# A nanobody against an anti-sigma factor antagonist

A tyrosine in a helix near the C-terminus offered both an aromatic face and a hydroxyl group at this site on an anti-sigma factor antagonist from Bacteroidota. Beside it ran a short, isoleucine-rich strand, with acidic residues and lysines nearby. All structures and outcomes described here came from a structure prediction model rather than measurement, and real binding may differ.

Target sequence: MNFSFTQNKSAHVTVFFLQGRLMEKHHATALINEIENALANGCNKFILNLEKLEYLNSTGLGVLISLYTKIRNHSGELILSNISEPVKKLILISKLNSVFTIIENTDDAKKYFQTKPIS

Starting nanobody: QVQLQESGGGLVQAGGSLRLSCAASGGDLEPLVMAWFRQAPGKAREFAAGINSVRGYTDYEDSVKGRFTISRDNAKNTMYLQMNSLKPEDTAVYYCAATVLNYPGPLSRRSIYDYWGKGTQVTVSS

Co-folded model of the target and the binder:
């Protein structure tokens, strides 16, 4: 399945639901643009729901790292939710398990953001 | 694969103290979140205490607050549970649990833990 995403915006939290195969940098151009737009509009709390992300290679992981960095540079926070076992293994092999914040599901990630001040 | 080995269980009189240890070994990655769960006879395995070393917070089940203290020695890759003022109700098999993921939510959620020890028996007599 080709890479795509949908989004759900609330007052201060934006959720992206990723699906398909993230294997090349240009697959993510639209996602990067949406995150940049949200940051420009003052939103800095993001959740990437990875439940339907079927495949992620090292290039795709690099895209996630660049999004993490961009959000952190705006004093924001990125949470990964609903990660699959293959994606979990890739994160662990790459030793990025301490870099990415991971919560089981989107609802719990939203709860986490509700208990934090907006920065 | 991370392997967890509990120690320090035993028999103690009510009002006494025990210190449990959980040594983590065998994995390339250090556990980032660790916890103690306990299972009393005839009951489900339930959360007792947890520690998130990366984010620097602890969590306790209400019935053990003020009596149990969880801590971790990162250099030894070992988690401890200091149990004071023990009661017969604390009698249980105590299990060490761990995840290598950066999880910032409630530590009582059993589903976040991928690695479990075999347990150590704590018996508190009257």
């Amino acid at each position: 399945m080709n890479f795509s995403f949908t989004q759900n915006k609330s007052a201060h939290v934006t959720v992206f639901f990723l699906q398909g195969r993230l294997m090349e940098k240009h697959h993510a151009t639209a996602l990067i643009n949406e995150i940049e737009n949200a940051l420009a509009n003052g939103c800095n709390k993001f959740i990437l729901n990875l439940e339907k992300l079927e495949y992620l290679n090292s290039t795709g992981l690099g895209v996630l790292i660049s999004l993490y960095t961009k959000i952190r540079n705006h004093s924001g926070e990125l949470i990964l939710s609903n990660i699959s076992e293959p994606v979990k293994k890739l994160i662990l092999i790459s030793k990025l398990n301490s870099v990415f914040t991971i919560i089981e599901n989107t609802d719990d990630a939203k709860k986490y953001f509700q208990t934090k001040p907006i920065s | 694969q991370v392997q967890l080995q509990e120690s320090g269980g035993g028999l103690v009189q009510a009002g006494g103290s025990l210190r449990l240890s959980c040594a983590a070994s065998g994995g390339d990655l250090e556990p980032l979140v660790m916890a103690w769960f306990r299972q009393a006879p005839g009951k489900a395995r339930e959360f007792a205490a947890g520690i998130n070393s990366v984010r620097g917070y602890t969590d306790y089940e209400d019935s053990v607050k003020g009596r149990f203290t969880i801590s971790r020695d990162n250099a030894k890759n070992t988690m401890y549970l200091q149990m004071n003022s023990l009661k017969p109700e604390d009698t249980a098999v105590y299990y060490c649990a761990a995840t290598v993921l950066n999880y910032p939510g409630p530590l009582s959620r059993r589903s976040i833990y991928d690695y479990w020890g075999k347990g150590t028996q704590v018996t508190v007599s009257s």

Numbering is sequential along each chain, not by an antibody scheme. Initially, the binder's CDR3 loop lay along the target strand, Thr101 to Ile103, while CDR2 reached the tyrosine, Tyr112, and CDR1 touched target Leu92, Lys95 and Ser98.

## Round 1: L29N

The CDR1 substitution L29N ranked higher than the starting design and was carried forward. Leucine had rested against target Leu92 and Lys95. Asparagine stayed against Leu92 and hydrogen-bonded to its backbone, while binder Asp28 gained a backbone hydrogen bond to target Lys95 and binder Leu32 met target Asn97. A small amide may have suited the accessible backbone here.

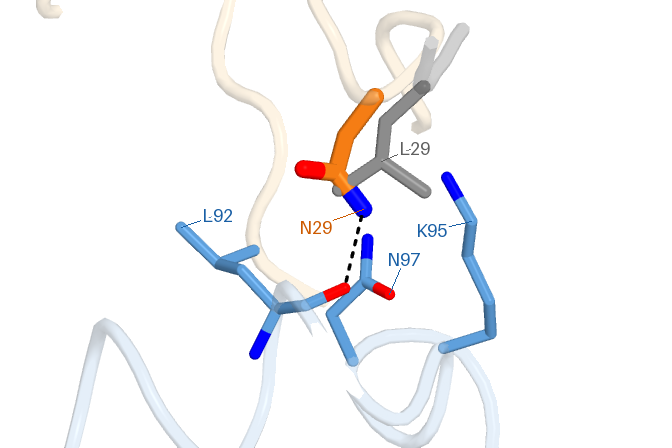
L29N near target Leu92, Lys95 and Asn97, with the old side chain gray, the new one orange and target residues blue. Only one of the repeated predictions is pictured each time, with dashes for its possible hydrogen bonds; the text goes by what most predictions agree on, which may be fewer bonds.

## Round 2: N29R and D114E

Together, N29R and D114E were disfavored by the calculation and were dropped. Binder Asn29 had bonded to the backbone of target Leu92, and Asp114 in CDR3 had formed a salt bridge with target Lys88. Both replacements were longer, but the variant could not be placed reliably, so no contacts explained the result.

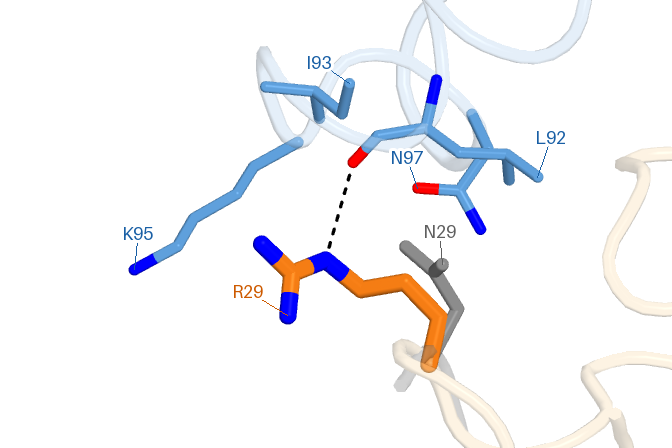
N29R with target Leu92, Ile93, Lys95 and Asn97.

## Round 3: N102L

N102L, in CDR3, came out behind the best design so far. Leucine preserved the backbone pairing with target Ile102 and lay against target Thr101, but could not make asparagine's hydrogen bond to the backbone of target Ser98. A polar side chain seemed better suited beside this target loop, and asparagine stayed.

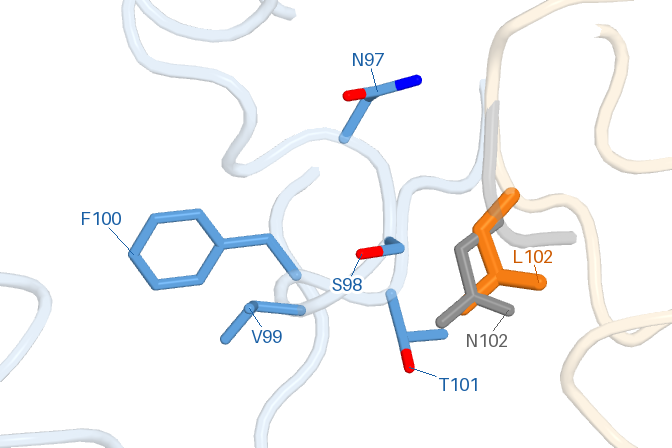
N102L beside target residues Asn97 to Thr101.

## Round 4: N29D and L101F

The combination of N29D and L101F was predicted to be neutral and was not kept. Binder Asp29 traded the hydrogen bond to target Leu92 for a salt bridge with target Lys95. In CDR3, Phe101 added target Leu92 and Asn97 to leucine's partners, Lys88 and Ile102. Losses elsewhere may have offset these gains: hydrogen bonds from binder Asp28 and Asn102, and the salt bridge from binder Asp114.

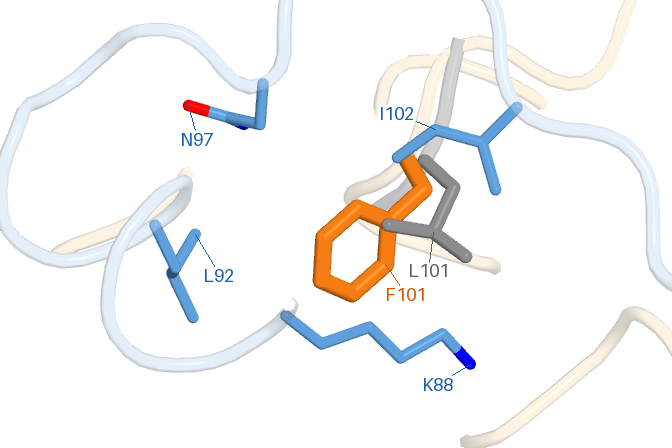
L101F among target Lys88, Leu92, Asn97 and Ile102.

## Round 5: P104L

With P104L in CDR3, the nanobody ranked far higher and became the best design so far. Leucine covered the same target residues as proline, Thr101, Ile103 and Tyr112, and added a main-chain hydrogen bond with target Ile102. Proline has no backbone NH to donate, so replacing it probably let the loop pair more fully with the target strand.

Neighbors also settled in, with binder Leu101, Tyr103 and Pro106 reaching target Leu92, Ile102 and Asp108, respectively. The gain came even though binder Asn29 let go of target Leu92 and binder Arg55 lost its hydrogen bond to target Thr101.

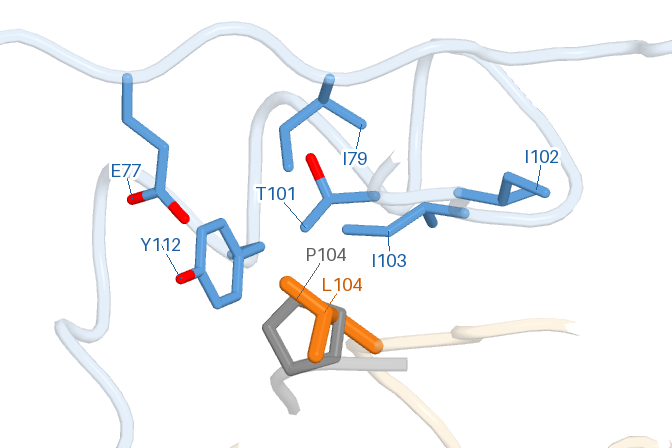
P104L with target Thr101, Ile102, Ile103 and Tyr112.

## Round 6: L101D and Y103F

L101D with Y103F was predicted to be strongly deleterious, and both were discarded. Binder Leu101 had nestled among target Lys88, Leu92 and Ile102, and binder Tyr103 against target Ile102 and Ile103. No dependable arrangement emerged for the variant. Burying a carboxylate in a largely nonpolar patch was a plausible cost, though it could not be separated from loss of the tyrosine hydroxyl.

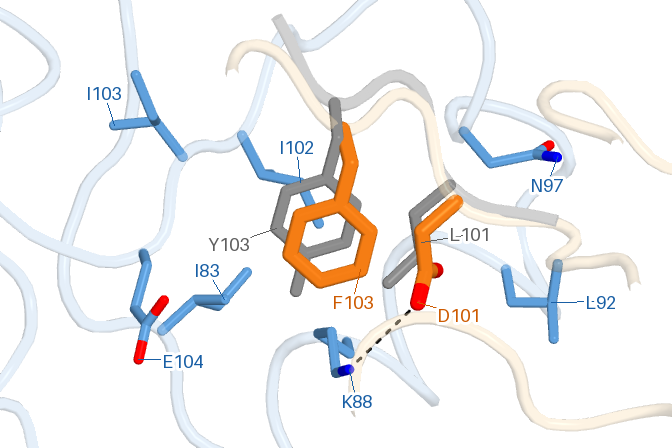
L101D and Y103F with target Lys88, Leu92, Ile102 and Ile103.

## Round 7: S111R

The CDR3 substitution S111R ranked lower, so serine remained. Its hydrogen bond to target Glu104 gave way to a salt bridge and packing with the same residue, and binder Asp114 paired with target Lys88, while binder Asn102 lost its bond to target Ser98. The new charge pairs may not have repaid the cost of desolvating and ordering a long side chain.

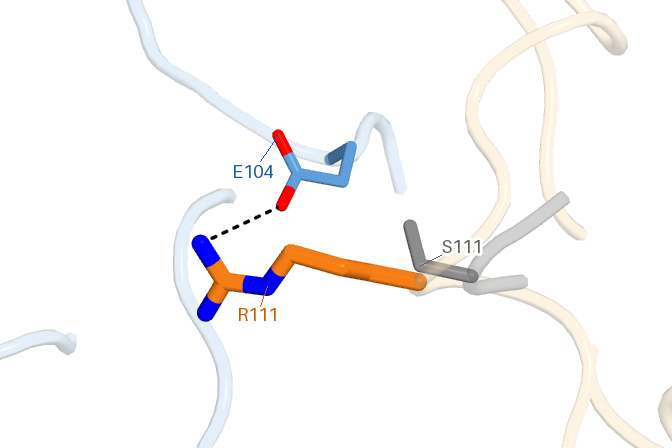
S111R beside target Glu104.

## Round 8: I112L

The calculation disfavored I112L, also in CDR3, and it was set aside. Isoleucine had leaned on target Glu104, which leucine only grazed. Binder Arg109 also lost its packing there, and binder Asn102 its bond to target Ser98. Moving a branch by one carbon apparently loosened the local fit.

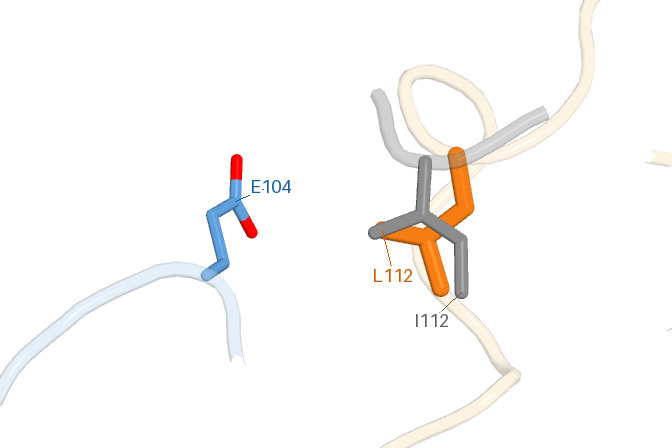
I112L beside target Glu104.

## Round 9: V100L and G105Y

V100L and G105Y, both in CDR3, came out ahead and were carried forward. Like valine, binder Leu100 touched target Leu92 and made a backbone hydrogen bond to target Asn97. Where glycine had scarcely reached the target, binder Tyr105 lay against its Ile103, Lys111 and Tyr112.

The added surface may have helped, but neither substitution was tried alone. Several contacts disappeared despite the improvement, including the bond from binder Asn102 to target Ser98 and the salt bridge from binder Arg109 to target Glu104.

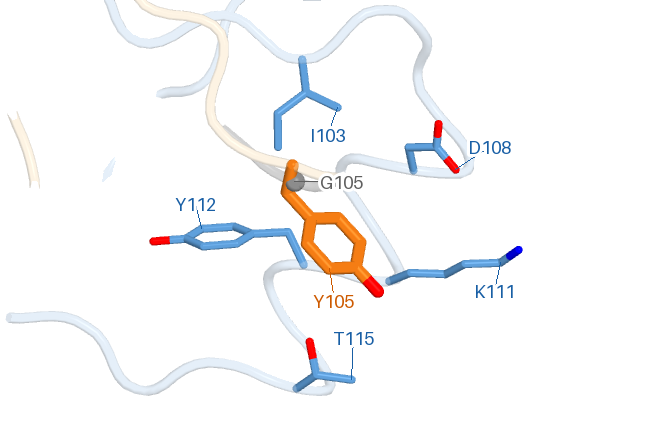
G105Y with target Ile103, Lys111 and Tyr112.

## Round 10: R55K and L101Y

Pairing R55K with L101Y left the ranking about the same, and neither was adopted. In CDR2, Arg55 had formed a salt bridge with target Glu77 and a hydrogen bond to target Tyr112; the shorter lysine made neither. Binder Tyr101 retained leucine's contacts and hydrogen-bonded to the backbone of target Lys88. A loss at one position may have balanced a gain at the other.

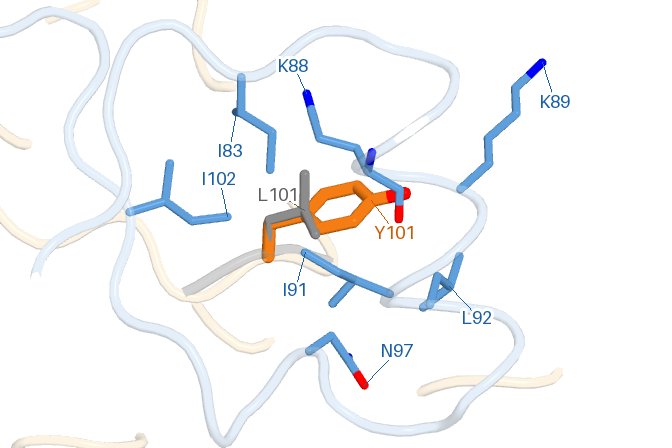
L101Y among target Lys88, Leu92 and Ile102.

## Round 11: R55L and N102F

The variant carrying R55L and N102F fell far behind in the prediction and was rejected. It yielded no trustworthy model of the complex. Leucine could not reproduce arginine's polar bonds to target Glu77 and Tyr112, and phenylalanine may have crowded the backbone pairing with target Ile102. Either or both could have been responsible.

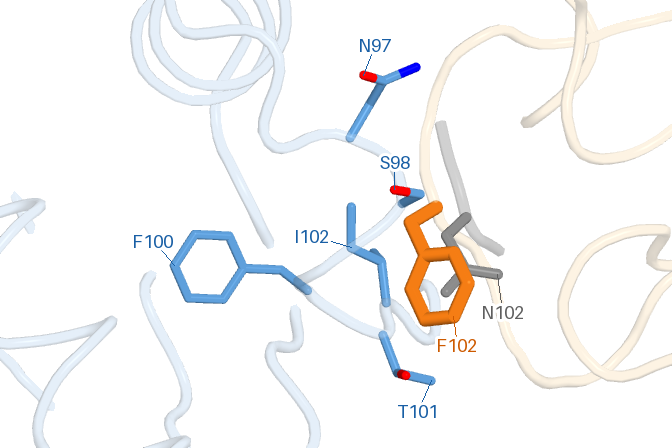
N102F, laid onto the earlier design's pose, with target Asn97, Ser98, Thr101 and Ile102.

## Round 12: Y57H and S111Y

Y57H and S111Y together ranked far lower and were not retained. Position 57, in CDR2, had no stable target contact before or after. Binder Tyr111 hydrogen-bonded to target Glu104, as serine had, and also pressed against it. Binder Tyr103 and Ile112 lost their packing on that glutamate, and binder Tyr105 left target Lys111, although binder Arg109 regained its bridge to target Glu104. Crowding was possible, but the contacts did not explain so large a drop.

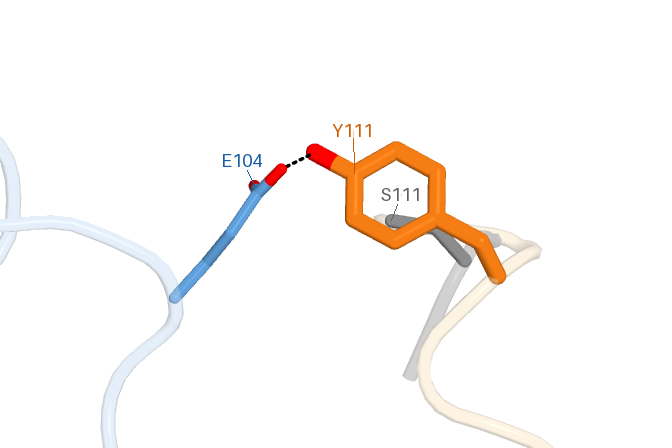
S111Y beside target Glu104.

## Round 13: Y105P

Y105P was predicted to be neutral, and tyrosine stayed. Proline only brushed target Ile103, Tyr112 and Pro117, giving up the aromatic ring's packing. Meanwhile, binder Tyr57 took over from binder Arg55 in hydrogen-bonding to target Tyr112, and binder Asn102 regained its bond to target Ser98. Either these shifts compensated, or the ring contributed less than its contacts suggested.

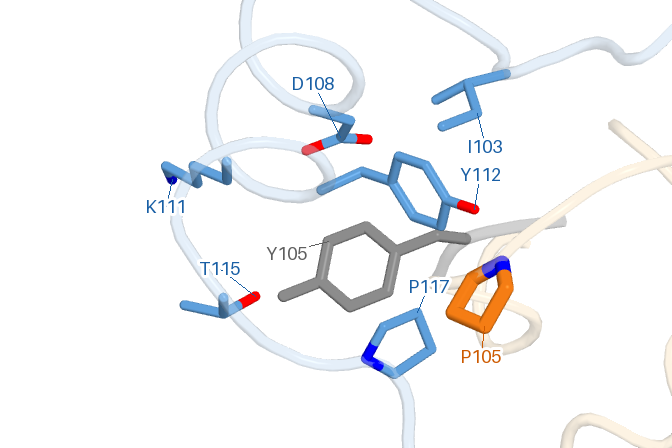
Y105P with target Ile103, Lys111, Tyr112 and Pro117.

## Round 14: N29L and Y103M

N29L with Y103M came out level with the best design so far, which was left unchanged. Binder Asn29 had by now drifted almost out of contact, and leucine restored the original packing against target Leu92 and Lys95. Binder Met103 covered target Ile102, Ile103 and Glu104 as tyrosine had, without the hydrogen bond to target Lys88. Packing perhaps mattered more here than the hydroxyl.

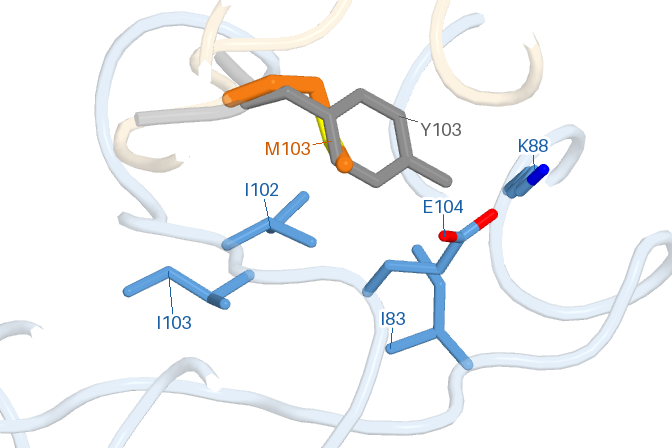
Y103M with target Lys88, Ile102, Ile103 and Glu104.

## Round 15: L101M

The calculation neither favored nor disfavored L101M, so leucine was retained. Methionine still met target Lys88 and Ile102, exchanging Leu92 for Ile91 and Asn97. This patch seemed able to accommodate nonpolar side chains of different shapes.

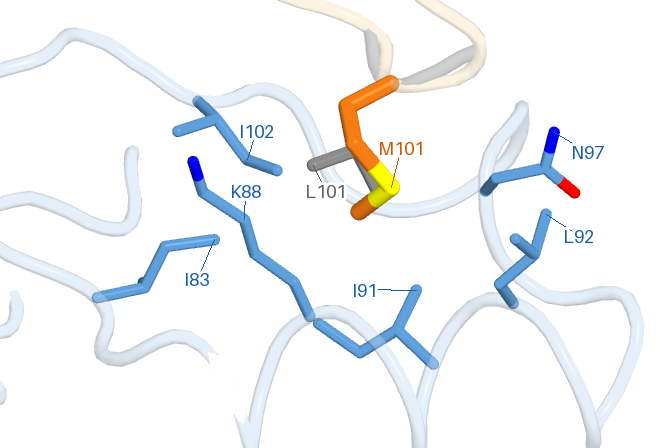
L101M among target Lys88, Ile91, Leu92, Asn97 and Ile102.

## Round 16: N29H and L101I

N29H and L101I made little difference to the ranking and were not taken up. Binder His29 recovered the packing and hydrogen bond at target Leu92 that asparagine had lost, while binder Ile101 matched leucine's contacts with target Lys88, Leu92 and Ile102. A bond at the CDR1 edge may have added little once CDR3 was paired more fully with the strand.

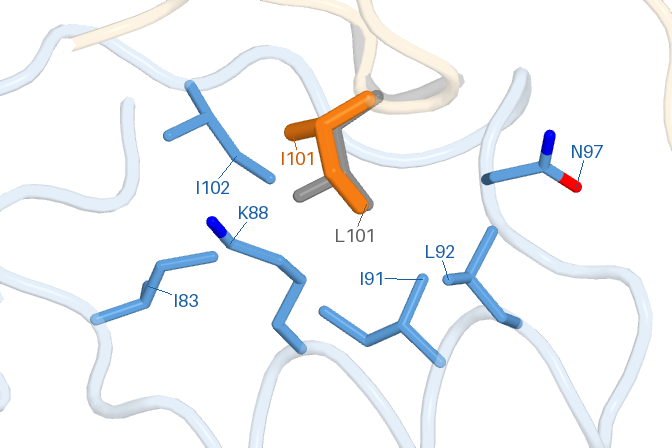
L101I among target Lys88, Leu92 and Ile102.

## What the target wants from a binder

The best design overall came from round 9. It carried L29N, V100L, P104L and G105Y, ranked far higher than the start, and had a confidently predicted interface.

Final nanobody: QVQLQESGGGLVQAGGSLRLSCAASGGDNEPLVMAWFRQAPGKAREFAAGINSVRGYTDYEDSVKGRFTISRDNAKNTMYLQMNSLKPEDTAVYYCAATLLNYLYPLSRRSIYDYWGKGTQVTVSS

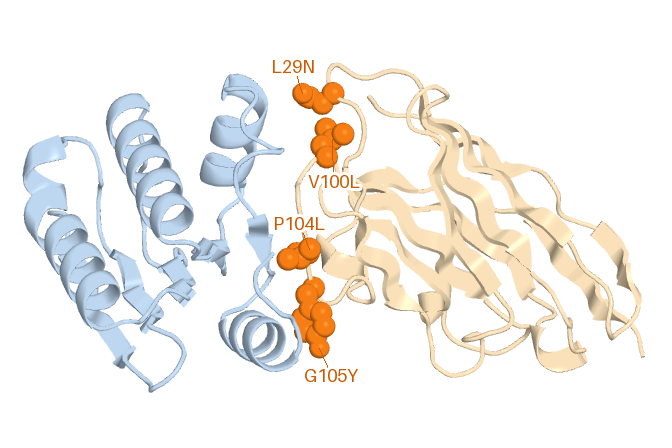
The final complex, with the target pale blue, the binder pale orange and side chains that differ from the start as orange spheres.

Above all, the predictions favored a CDR3 whose backbone paired with target Ile102 through binder positions 102 and 104. Asparagine was preferred to leucine at 102, and leucine, with its free backbone NH, was strongly preferred to proline at 104.

Around that pairing, they favored nonpolar or aromatic side chains. Binder Leu100 met target Leu92, and position 101 accepted leucine or methionine, as well as isoleucine, phenylalanine or tyrosine alongside other substitutions. Binder Tyr103 lay on the target strand and binder Tyr105 against target Tyr112, though both appeared replaceable. At the polar margins, the favored design set binder Arg55 against target Glu77 and Tyr112, binder Arg109 against target Asp108, and binder Ser111 and Ile112 against target Glu104. Binder position 29 benefited from asparagine early but later seemed tolerant.

The predictions argued against proline at binder position 104, arginine at 111, and leucine at 102 or 112. Aspartate at 101, phenylalanine at 102, leucine at 55, tyrosine at 111 and arginine at 29 also warranted caution, although each was disfavored only as part of a pair.